# Editing a minibinder against ribosomal protein uL18

The target is bacterial uL18, a protein of the large ribosomal subunit. The site covers several of its strands and the neighboring turns and loops, where tyrosines and small hydrophobic side chains lie among polar groups and arginines.

Target sequence: MRADAKRAARVRRHGRVRKKVSGTADRPRLAVYRSNRHIYAQLVDDGAARTLASASDLALAEGDKKVRAKQVGATLAERARAAGVDRAVFDRGGRLYHGRVKELADGAREGGLHI

Starting minibinder, 87 residues: EIKELIIIIMPPDMPPENKKIFEEHVKEEIEEAEESGLPFLVLVVRSDGSREARGKGIKSSLLEEAKRVMSGPKKEVIEYLKRLLSQ

Computed backbone of the complex, before any changes:
Amino acid sequence: MRADAKRAARVRRHGRVRKKVSGTADRPRLAVYRSNRHIYAQLVDDGAARTLASASDLALAEGDKKVRAKQVGATLAERARAAGVDRAVFDRGGRLYHGRVKELADGAREGGLHI
Amino acid sequence: EIKELIIIIMPPDMPPENKKIFEEHVKEEIEEAEESGLPFLVLVVRSDGSREARGKGIKSSLLEEAKRVMSGPKKEVIEYLKRLLSQ
Repeated sequence: MRADAKRAARVRRHGRVRKKVSGTADRPRLAVYRSNRHIYAQLVDDGAARTLASASDLALAEGDKKVRAKQVGATLAERARAAGVDRAVFDRGGRLYHGRVKELADGAREGGLHI
Repeated sequence: EIKELIIIIMPPDMPPENKKIFEEHVKEEIEEAEESGLPFLVLVVRSDGSREARGKGIKSSLLEEAKRVMSGPKKEVIEYLKRLLSQ
């Protein structure tokens, strides 16, 4: 039995989550998908396997990617409100929270979505 | 055991152009989970009704159960997801 396992267990208690952040109908998971040219976001109720709202920049073929990402966030917030949703948990998943993903989140917050 | 559980749900009204973005996302999630070296399970629910279970480093019986459930009725999928998330 061992001091090494005890030290490792303490580090792991804070470092890794057994499950990803999960969403509910009241507080869905904001998931963001991006490619080189486009960004897409959705609000997910994981236990129901259901998308409550979504938005993308596909119809916004012109303009700066960050500007489009912010617009997607604002659109998502509007659609969330229409679906009766005013809050979400943001799924960072260990991914970079900057650039287009940050702009989308900012747009959603400015649109009234509590993240 | 499952160290990483990843649930990916396709919106029901996703335009065809967005489907490519979704599929790249699924690929990236699986690649990241494999690179982590941790036991993982990825569950994908697509809008056309198709479903997928991928995993590595977990018991084969756990992965076989996931694949079986994901191939069955949606009601059982939902019950399964709730069980996994409550643990």

Every structure and every effect on binding described here is a computed prediction, and none is measured.

In the starting complex, I7 and I9 on the binder's first strand make backbone hydrogen bonds to target R29 and Q42. The following loop and first helix cover target Y33, H38 and Y40, while binder E29 and E32 form salt bridges with target R95. The binder's third helix rests on the target stretch from D46 to A49.

Each design is made from, and compared with, the best sequence so far, called the template. Residues belong to the binder unless marked as the target's.

## Design 1: K3Q, I9Y, I21T

K3, in the opening loop, grazes target V17 and R18. I9 hydrogen-bonds to target Q42 and lies against target V44 and A49, while I21 in the first helix meets target H38. Together, the edits are predicted to weaken binding.

The variant cannot be placed reliably on the target. Tyrosine may crowd the strand and threonine offers less hydrophobic surface, but their effects cannot be separated.

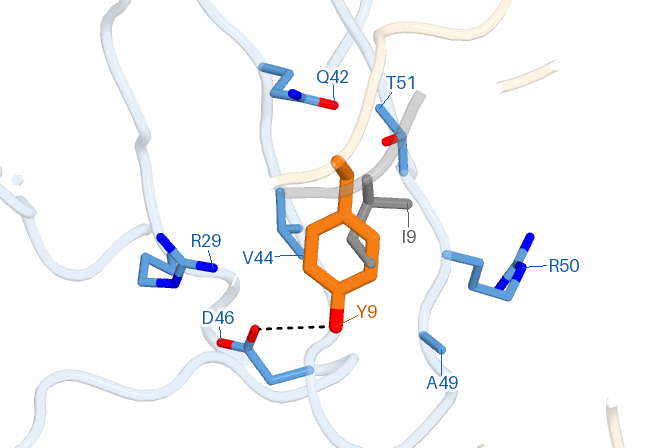
I9Y near target Q42, V44 and A49, with the old side chain gray, the new one orange and target residues blue. Each close-up shows one of several predicted models, with close polar atoms joined by dashes; the text counts only contacts that most of the models share.

## Design 2: Q87K

Q87 ends the chain and has no lasting contact with the target. In this binder, Q87K does not appreciably alter predicted binding.

Lysine finds no steady partner either, which probably explains why the added charge matters little. The template keeps Q87.

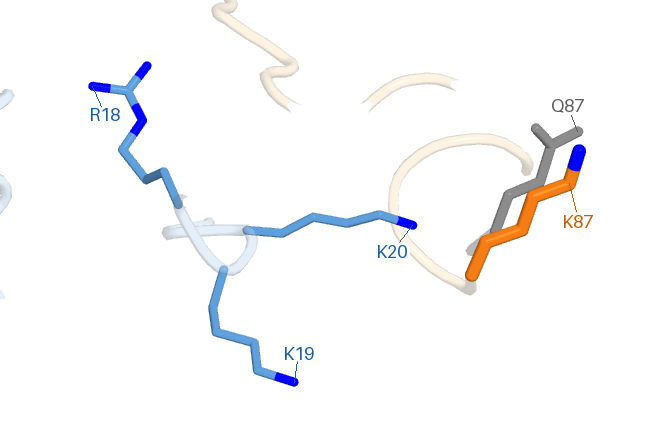
Q87K, shown with target R18, K19 and K20.

## Design 3: E17W, N18L, L85Y

In the first helix, E17 has no regular partner and N18 rests against target Y40 and L58. L85, in the third helix, touches target S22 and D46. The variant's predicted affinity sinks below the template's.

No dependable binding arrangement emerges. Losing the polar amide at 18 or adding bulk at 85 could contribute, as could the new tryptophan.

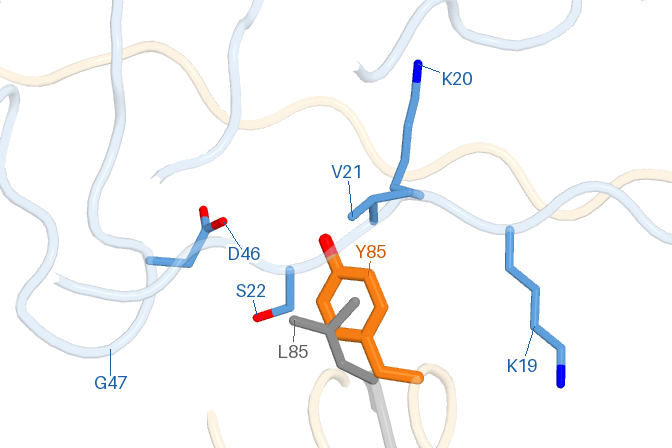
L85Y beside target S22, D46 and G47.

## Design 4: K82V

K82 lies in the third helix against target G47. The K82V variant's computed binding is weaker than that of the template.

Its position on the target is uncertain. Valine is short, branches close to the backbone and favors helices less than lysine does, so it may fail to reach the target or may unsettle the helix.

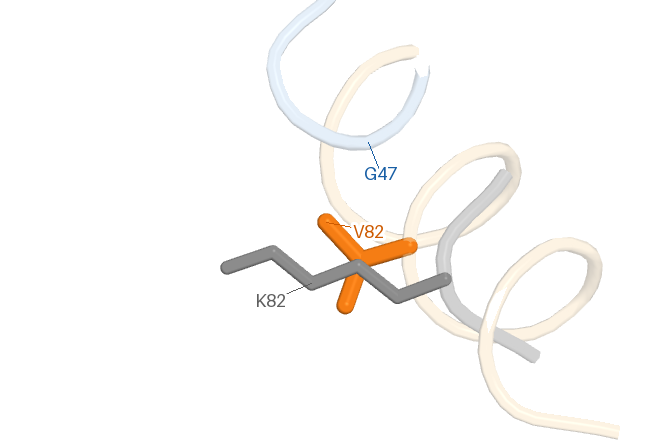
K82V near target G47, with the variant overlaid on the template's pose.

## Design 5: E1F, L81D, L85P

E1 has no stable target contact, whereas L81 sits against target A49 and L85 against target S22 and D46. With these edits, the binder is expected to hold the target more loosely.

The modelled complex is too uncertain to show new contacts. Aspartate puts a charge at a hydrophobic contact and proline interrupts helical hydrogen bonding, so either could compromise the third helix.

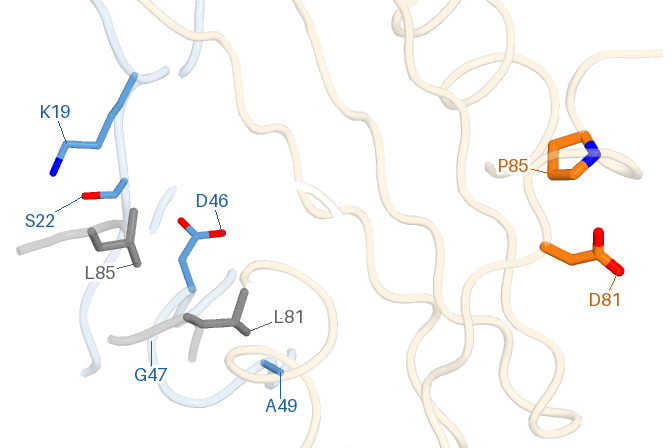
L81D and L85P overlaid on the template's pose, near target S22, D46 and A49.

## Design 6: I2L, D13V, L81H

I2 makes no persistent contact, loop residue D13 brushes target S54, and L81 covers target A49. Once these edits are in the sequence, predicted affinity is lower.

The variant has no well-defined placement. Histidine may suit the target's alanine less well than leucine does, though the other edits could also be responsible.

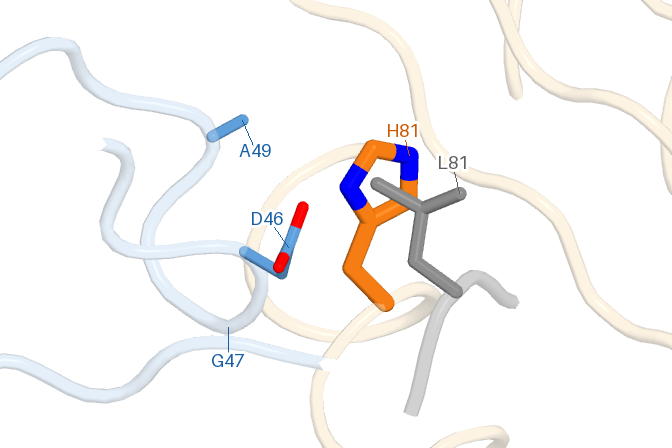
L81H with target D46, G47 and A49.

## Design 7: E4Q

E4, on the first strand, only skims target R18. E4Q is predicted to leave binding essentially unchanged.

Glutamine skims the same arginine, suggesting that the negative charge contributes little in this arrangement. The starting sequence remains the template.

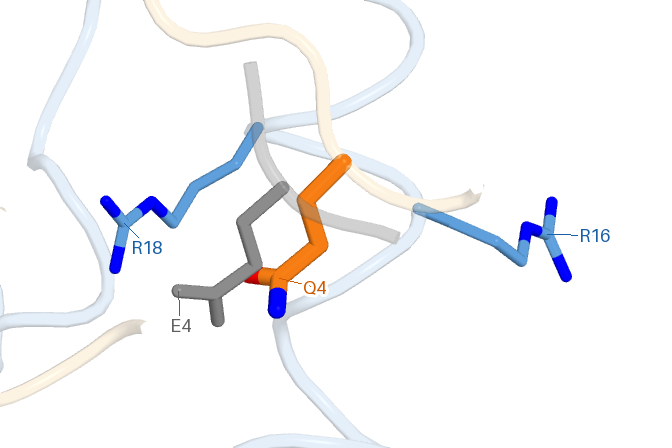
E4Q near target R16 and R18.

## Design 8: E4Q, M10Q, Q87L

E4 lightly touches target R18, loop residue M10 grazes target Q42 and T51, and Q87 has no steady partner. In this binder, the combination boosts predicted binding, and all three edits enter the template.

The new residues have the same marginal or absent contacts as the old ones, so contacts do not explain the gain. E4Q alone is about neutral, which points to the other edits or to a joint effect.

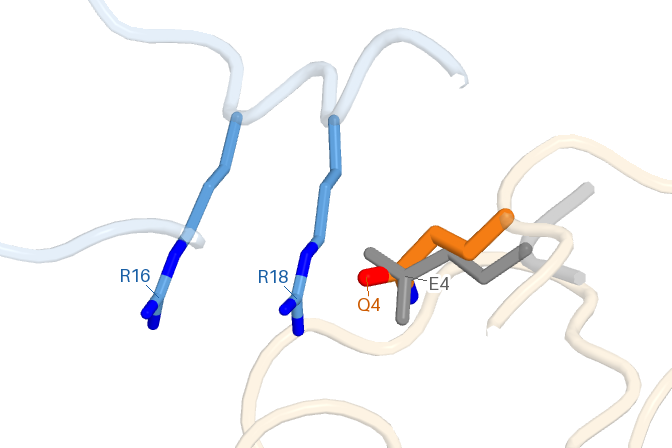
The E4Q edit of this combination, with target R16 and R18.

## Design 9: L85W

L85 sits near the end of the third helix, against target S22 and D46. The L85W variant's computed affinity falls below the template's.

No trustworthy pose results. Tryptophan may be too large for this spot. The earlier tyrosine and proline variants are also consistent with a preference for leucine, although both carry other edits.

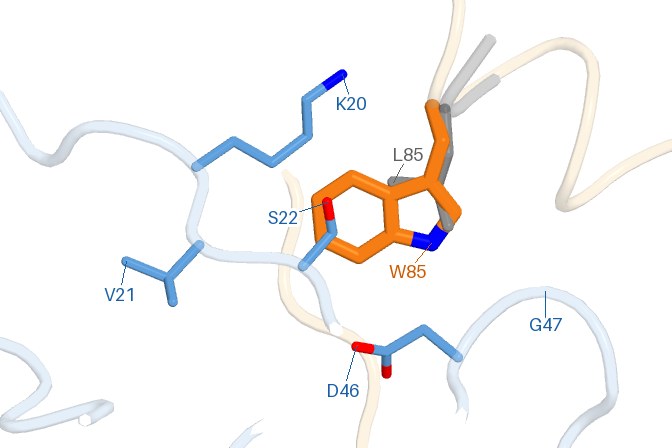
L85W superimposed on the template's pose, near target S22 and D46.

## Design 10: P11V, P12L, S36G

In the loop after the first strand, P11 contacts target Y40, Q42 and T51, and P12 also meets target T51. S36, in the first helix, has no lasting contact. This variant's modelled binding is weaker than the template's.

Where it would sit is unclear. Removing both prolines and adding a glycine frees the backbone, which may make the binding shape harder to hold.

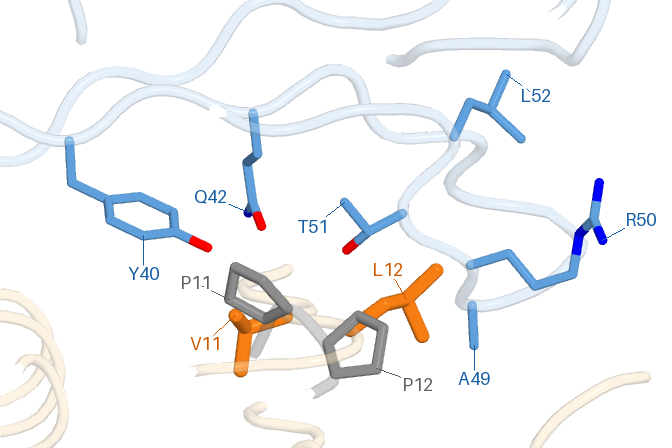
P11V and P12L overlaid on the template's pose, with target Y40, Q42 and T51.

## Design 11: P11L, P15L, L87K

P11 lies against target Y40, Q42 and T51, and P15 in the same loop touches target L58. L87 has no regular partner. The edited binder is predicted to grip the target more loosely.

Its contacts cannot be assigned with confidence. The loop again loses two prolines, so extra flexibility is a plausible cause, but no edit is isolated.

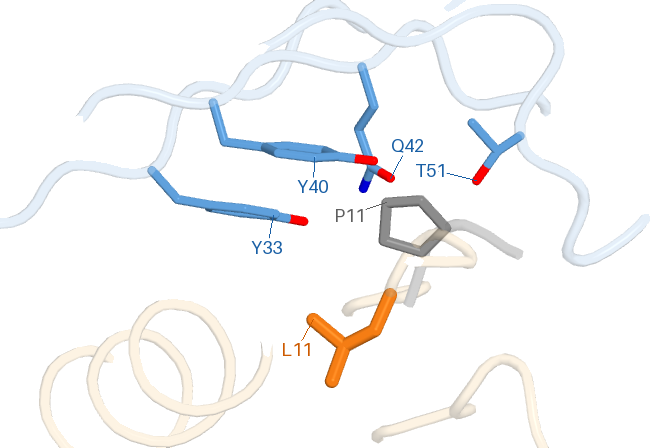
P11L placed on the template's pose, near target Y33, Y40, Q42 and T51.

## Design 12: Q4E, P11M, N18I

Q4 brushes target R18, P11 meets target Y40, Q42 and T51, and N18 leans on target Y40 and L58. With all three edits in place, expected affinity is lower.

No convincing complex forms in the prediction. Hydrophobic replacements at 11 and 18 again accompany a loss, perhaps because they fit poorly around target Y40. The part played by Q4E cannot be read from this mixture.

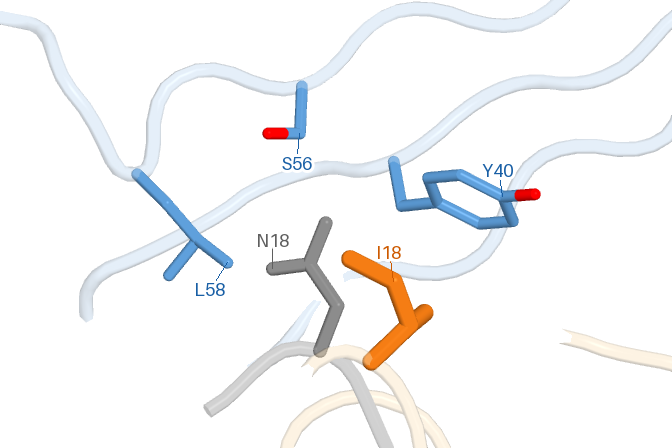
N18I with target Y40, S56 and L58.

## Design 13: I9P, Q10M, P11D

I9 makes a backbone hydrogen bond to target Q42 and contacts target V44 and A49. Q10 grazes target Q42 and T51, while P11 rests on both and on target Y40. The variant's predicted affinity rises far above the template's, and all three edits are carried forward.

The binder shifts on the target. P9 retains the contacts of I9, adds packing against target R50 and T51, and gains a backbone hydrogen bond to that threonine, which M10 only brushes. D11 lies against target T51 and S54 and hydrogen-bonds to both the side chain and the backbone of the serine.

Elsewhere, I7 gains target D46 and A49, and I21 gains target Y40. N18 leaves target Y40 and L58, and F22 leaves target Y33. Aspartate is a good acceptor for hydroxyl and backbone amide donors, and the compact proline may let the strand settle closer, but the credit belongs to the edits as a set.

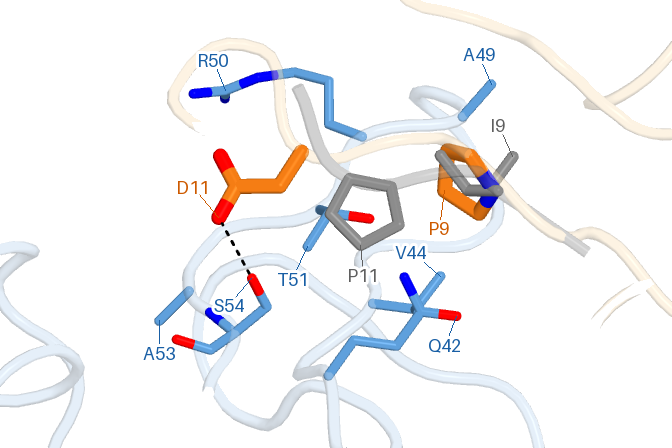
I9P and P11D with target Q42, V44, A49, R50, T51 and S54.

## Design 14: L81R

L81 still sits against target A49 in the new template. Computed binding of the L81R variant is far weaker than the template's.

Arginine finds no stable contact and the binder moves, separating I7 from target D46 and A49 and undoing the packing of P9 on target T51. A hydrophobic residue at 81 therefore seems to help hold the strand in place. The earlier variants with aspartate or histidine here fit that reading.

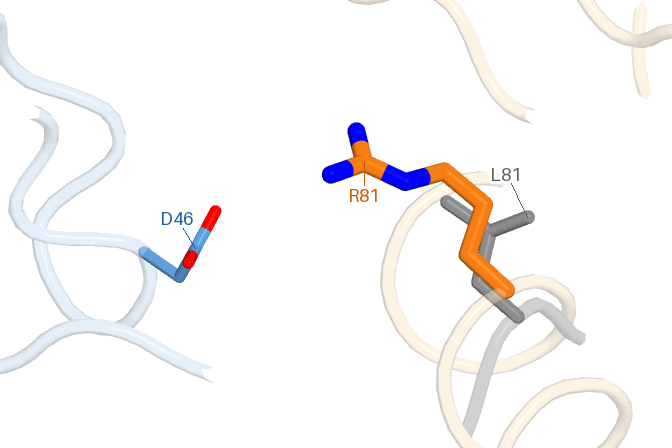
L81R near target D46, with the template binder overlaid on the variant's pose.

## Design 15: Q4E

In the current template, Q4 on the first strand has no sustained target contact. With Q4E, the binder is predicted to bind much more tightly, and this design becomes the template.

The restored glutamate lies against target R18. Charge attraction is a likely contributor, although no salt bridge is seen. Because the reverse edit is about neutral in design 7, the benefit appears to depend on the intervening edits and the shifted pose.

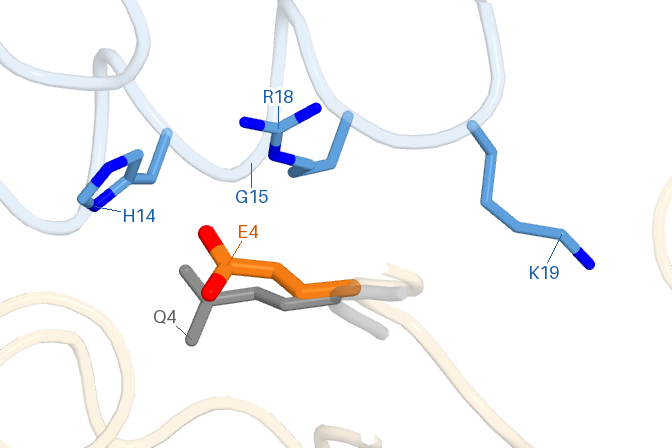
Q4E with target H14, G15, R18 and K19.

## Design 16: I21R

I21 now nestles among target Y33, H38, Y40 and L58. In this binder, I21R sharply reduces predicted binding.

The variant has no reliable pose. This aromatic and aliphatic patch probably suits a compact hydrophobic side chain much better than a long, charged one. The loss in design 1, which includes polar threonine here, is compatible with that.

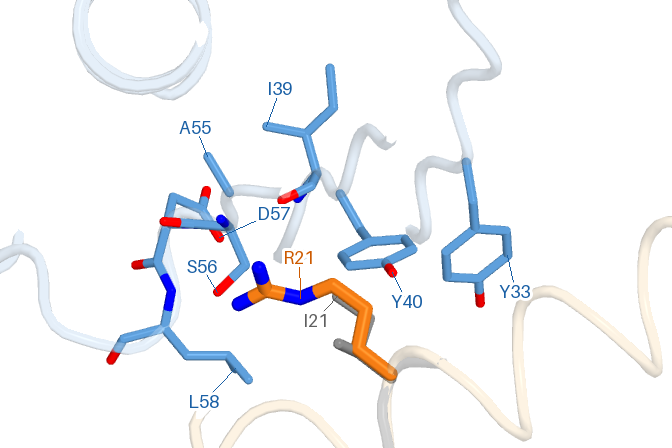
I21R overlaid on the template's pose, among target Y33, Y40 and L58.

## Design 17: D11G, E28D, E32Q

D11 touches target T51 and hydrogen-bonds to target S54. In the first helix, E28 and E32 form salt bridges with target R95, and E28 also contacts target Y33. The variant's expected affinity drops far below the template's.

Its placement is unresolved. Glycine removes the side chain that accepts hydrogen bonds, aspartate shortens the reach at 28, and glutamine removes the charge at 32. Any of these could account for the loss.

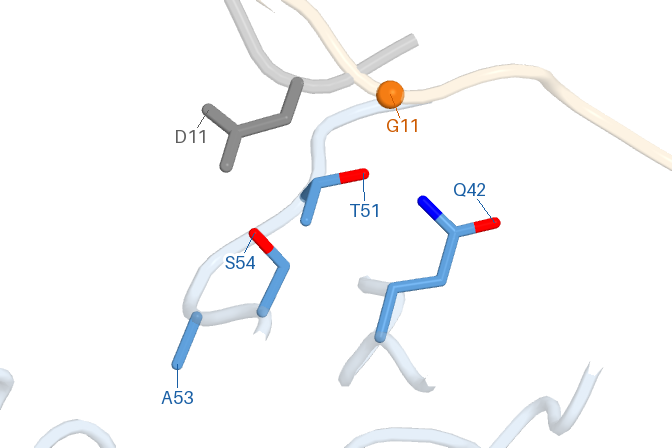
D11G near target Q42, T51, A53 and S54.

## Design 18: M14N

M14, in the loop before the first helix, rests on target Y40. Once M14N is in the sequence, computed affinity is much lower.

Asparagine merely grazes target S54, and H25 also loses its contact with target Y40. Methionine's long, flexible, nonpolar side chain probably covers the ring in a way that a short amide cannot.

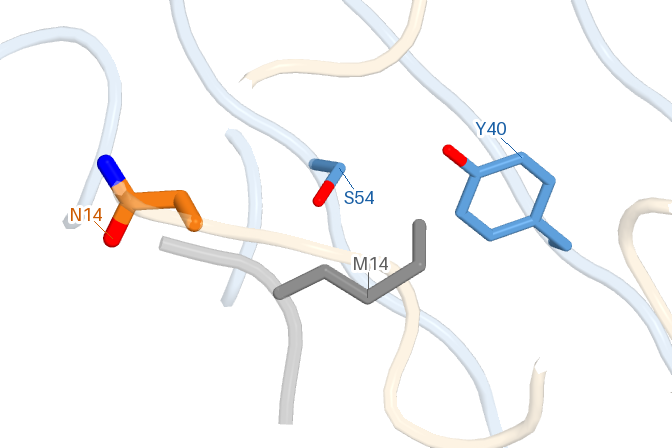
M14N with target Y40 and S54.

## The final design

Design 15 is the best overall, with predicted binding far stronger than at the start and a confidently modelled interface. It differs from the starting sequence by I9P, P11D and Q87L, since positions 4 and 10 have returned to their original residues. L87 makes no steady target contact, and its own contribution is unknown.

Final sequence: EIKELIIIPMDPDMPPENKKIFEEHVKEEIEEAEESGLPFLVLVVRSDGSREARGKGIKSSLLEEAKRVMSGPKKEVIEYLKRLLSL

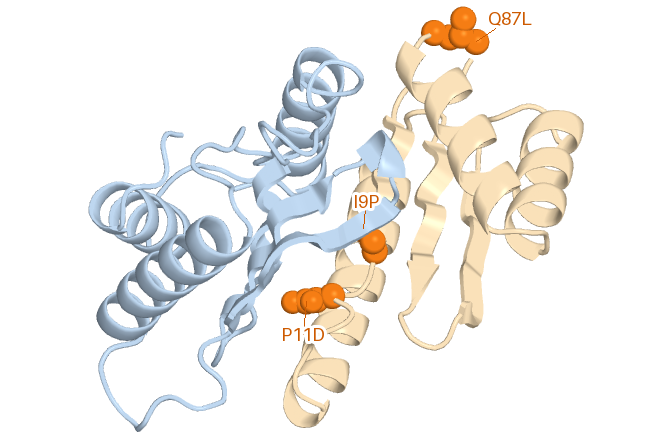
The whole final complex, with the target pale blue, the binder pale orange and the side chains changed by I9P, P11D and Q87L as orange spheres.

## What this target wants from a binder

The predictions favor a first strand held close by backbone hydrogen bonds, from I7 to target R29 and from P9 to target T51, followed by an aspartate at 11 that engages target S54. P9 and D11 are supported as a set with M10. In that arrangement, glutamate is strongly preferred to glutamine at 4, beside target R18.

They also favor nonpolar side chains at the packing sites: M14 on target Y40, I21 among target Y33, H38, Y40 and L58, and L81 on target A49. Single edits at each of these positions cause large predicted losses. Acidic E28 and E32 complement target R95, although they are tested only together with an edit at 11.

The changes to avoid, on these predictions, are polar or charged replacements at 14, 21 and 81, valine in place of K82, bulky aromatics in place of L85, and removing or shortening the acidic side chains at 11, 28 and 32 together.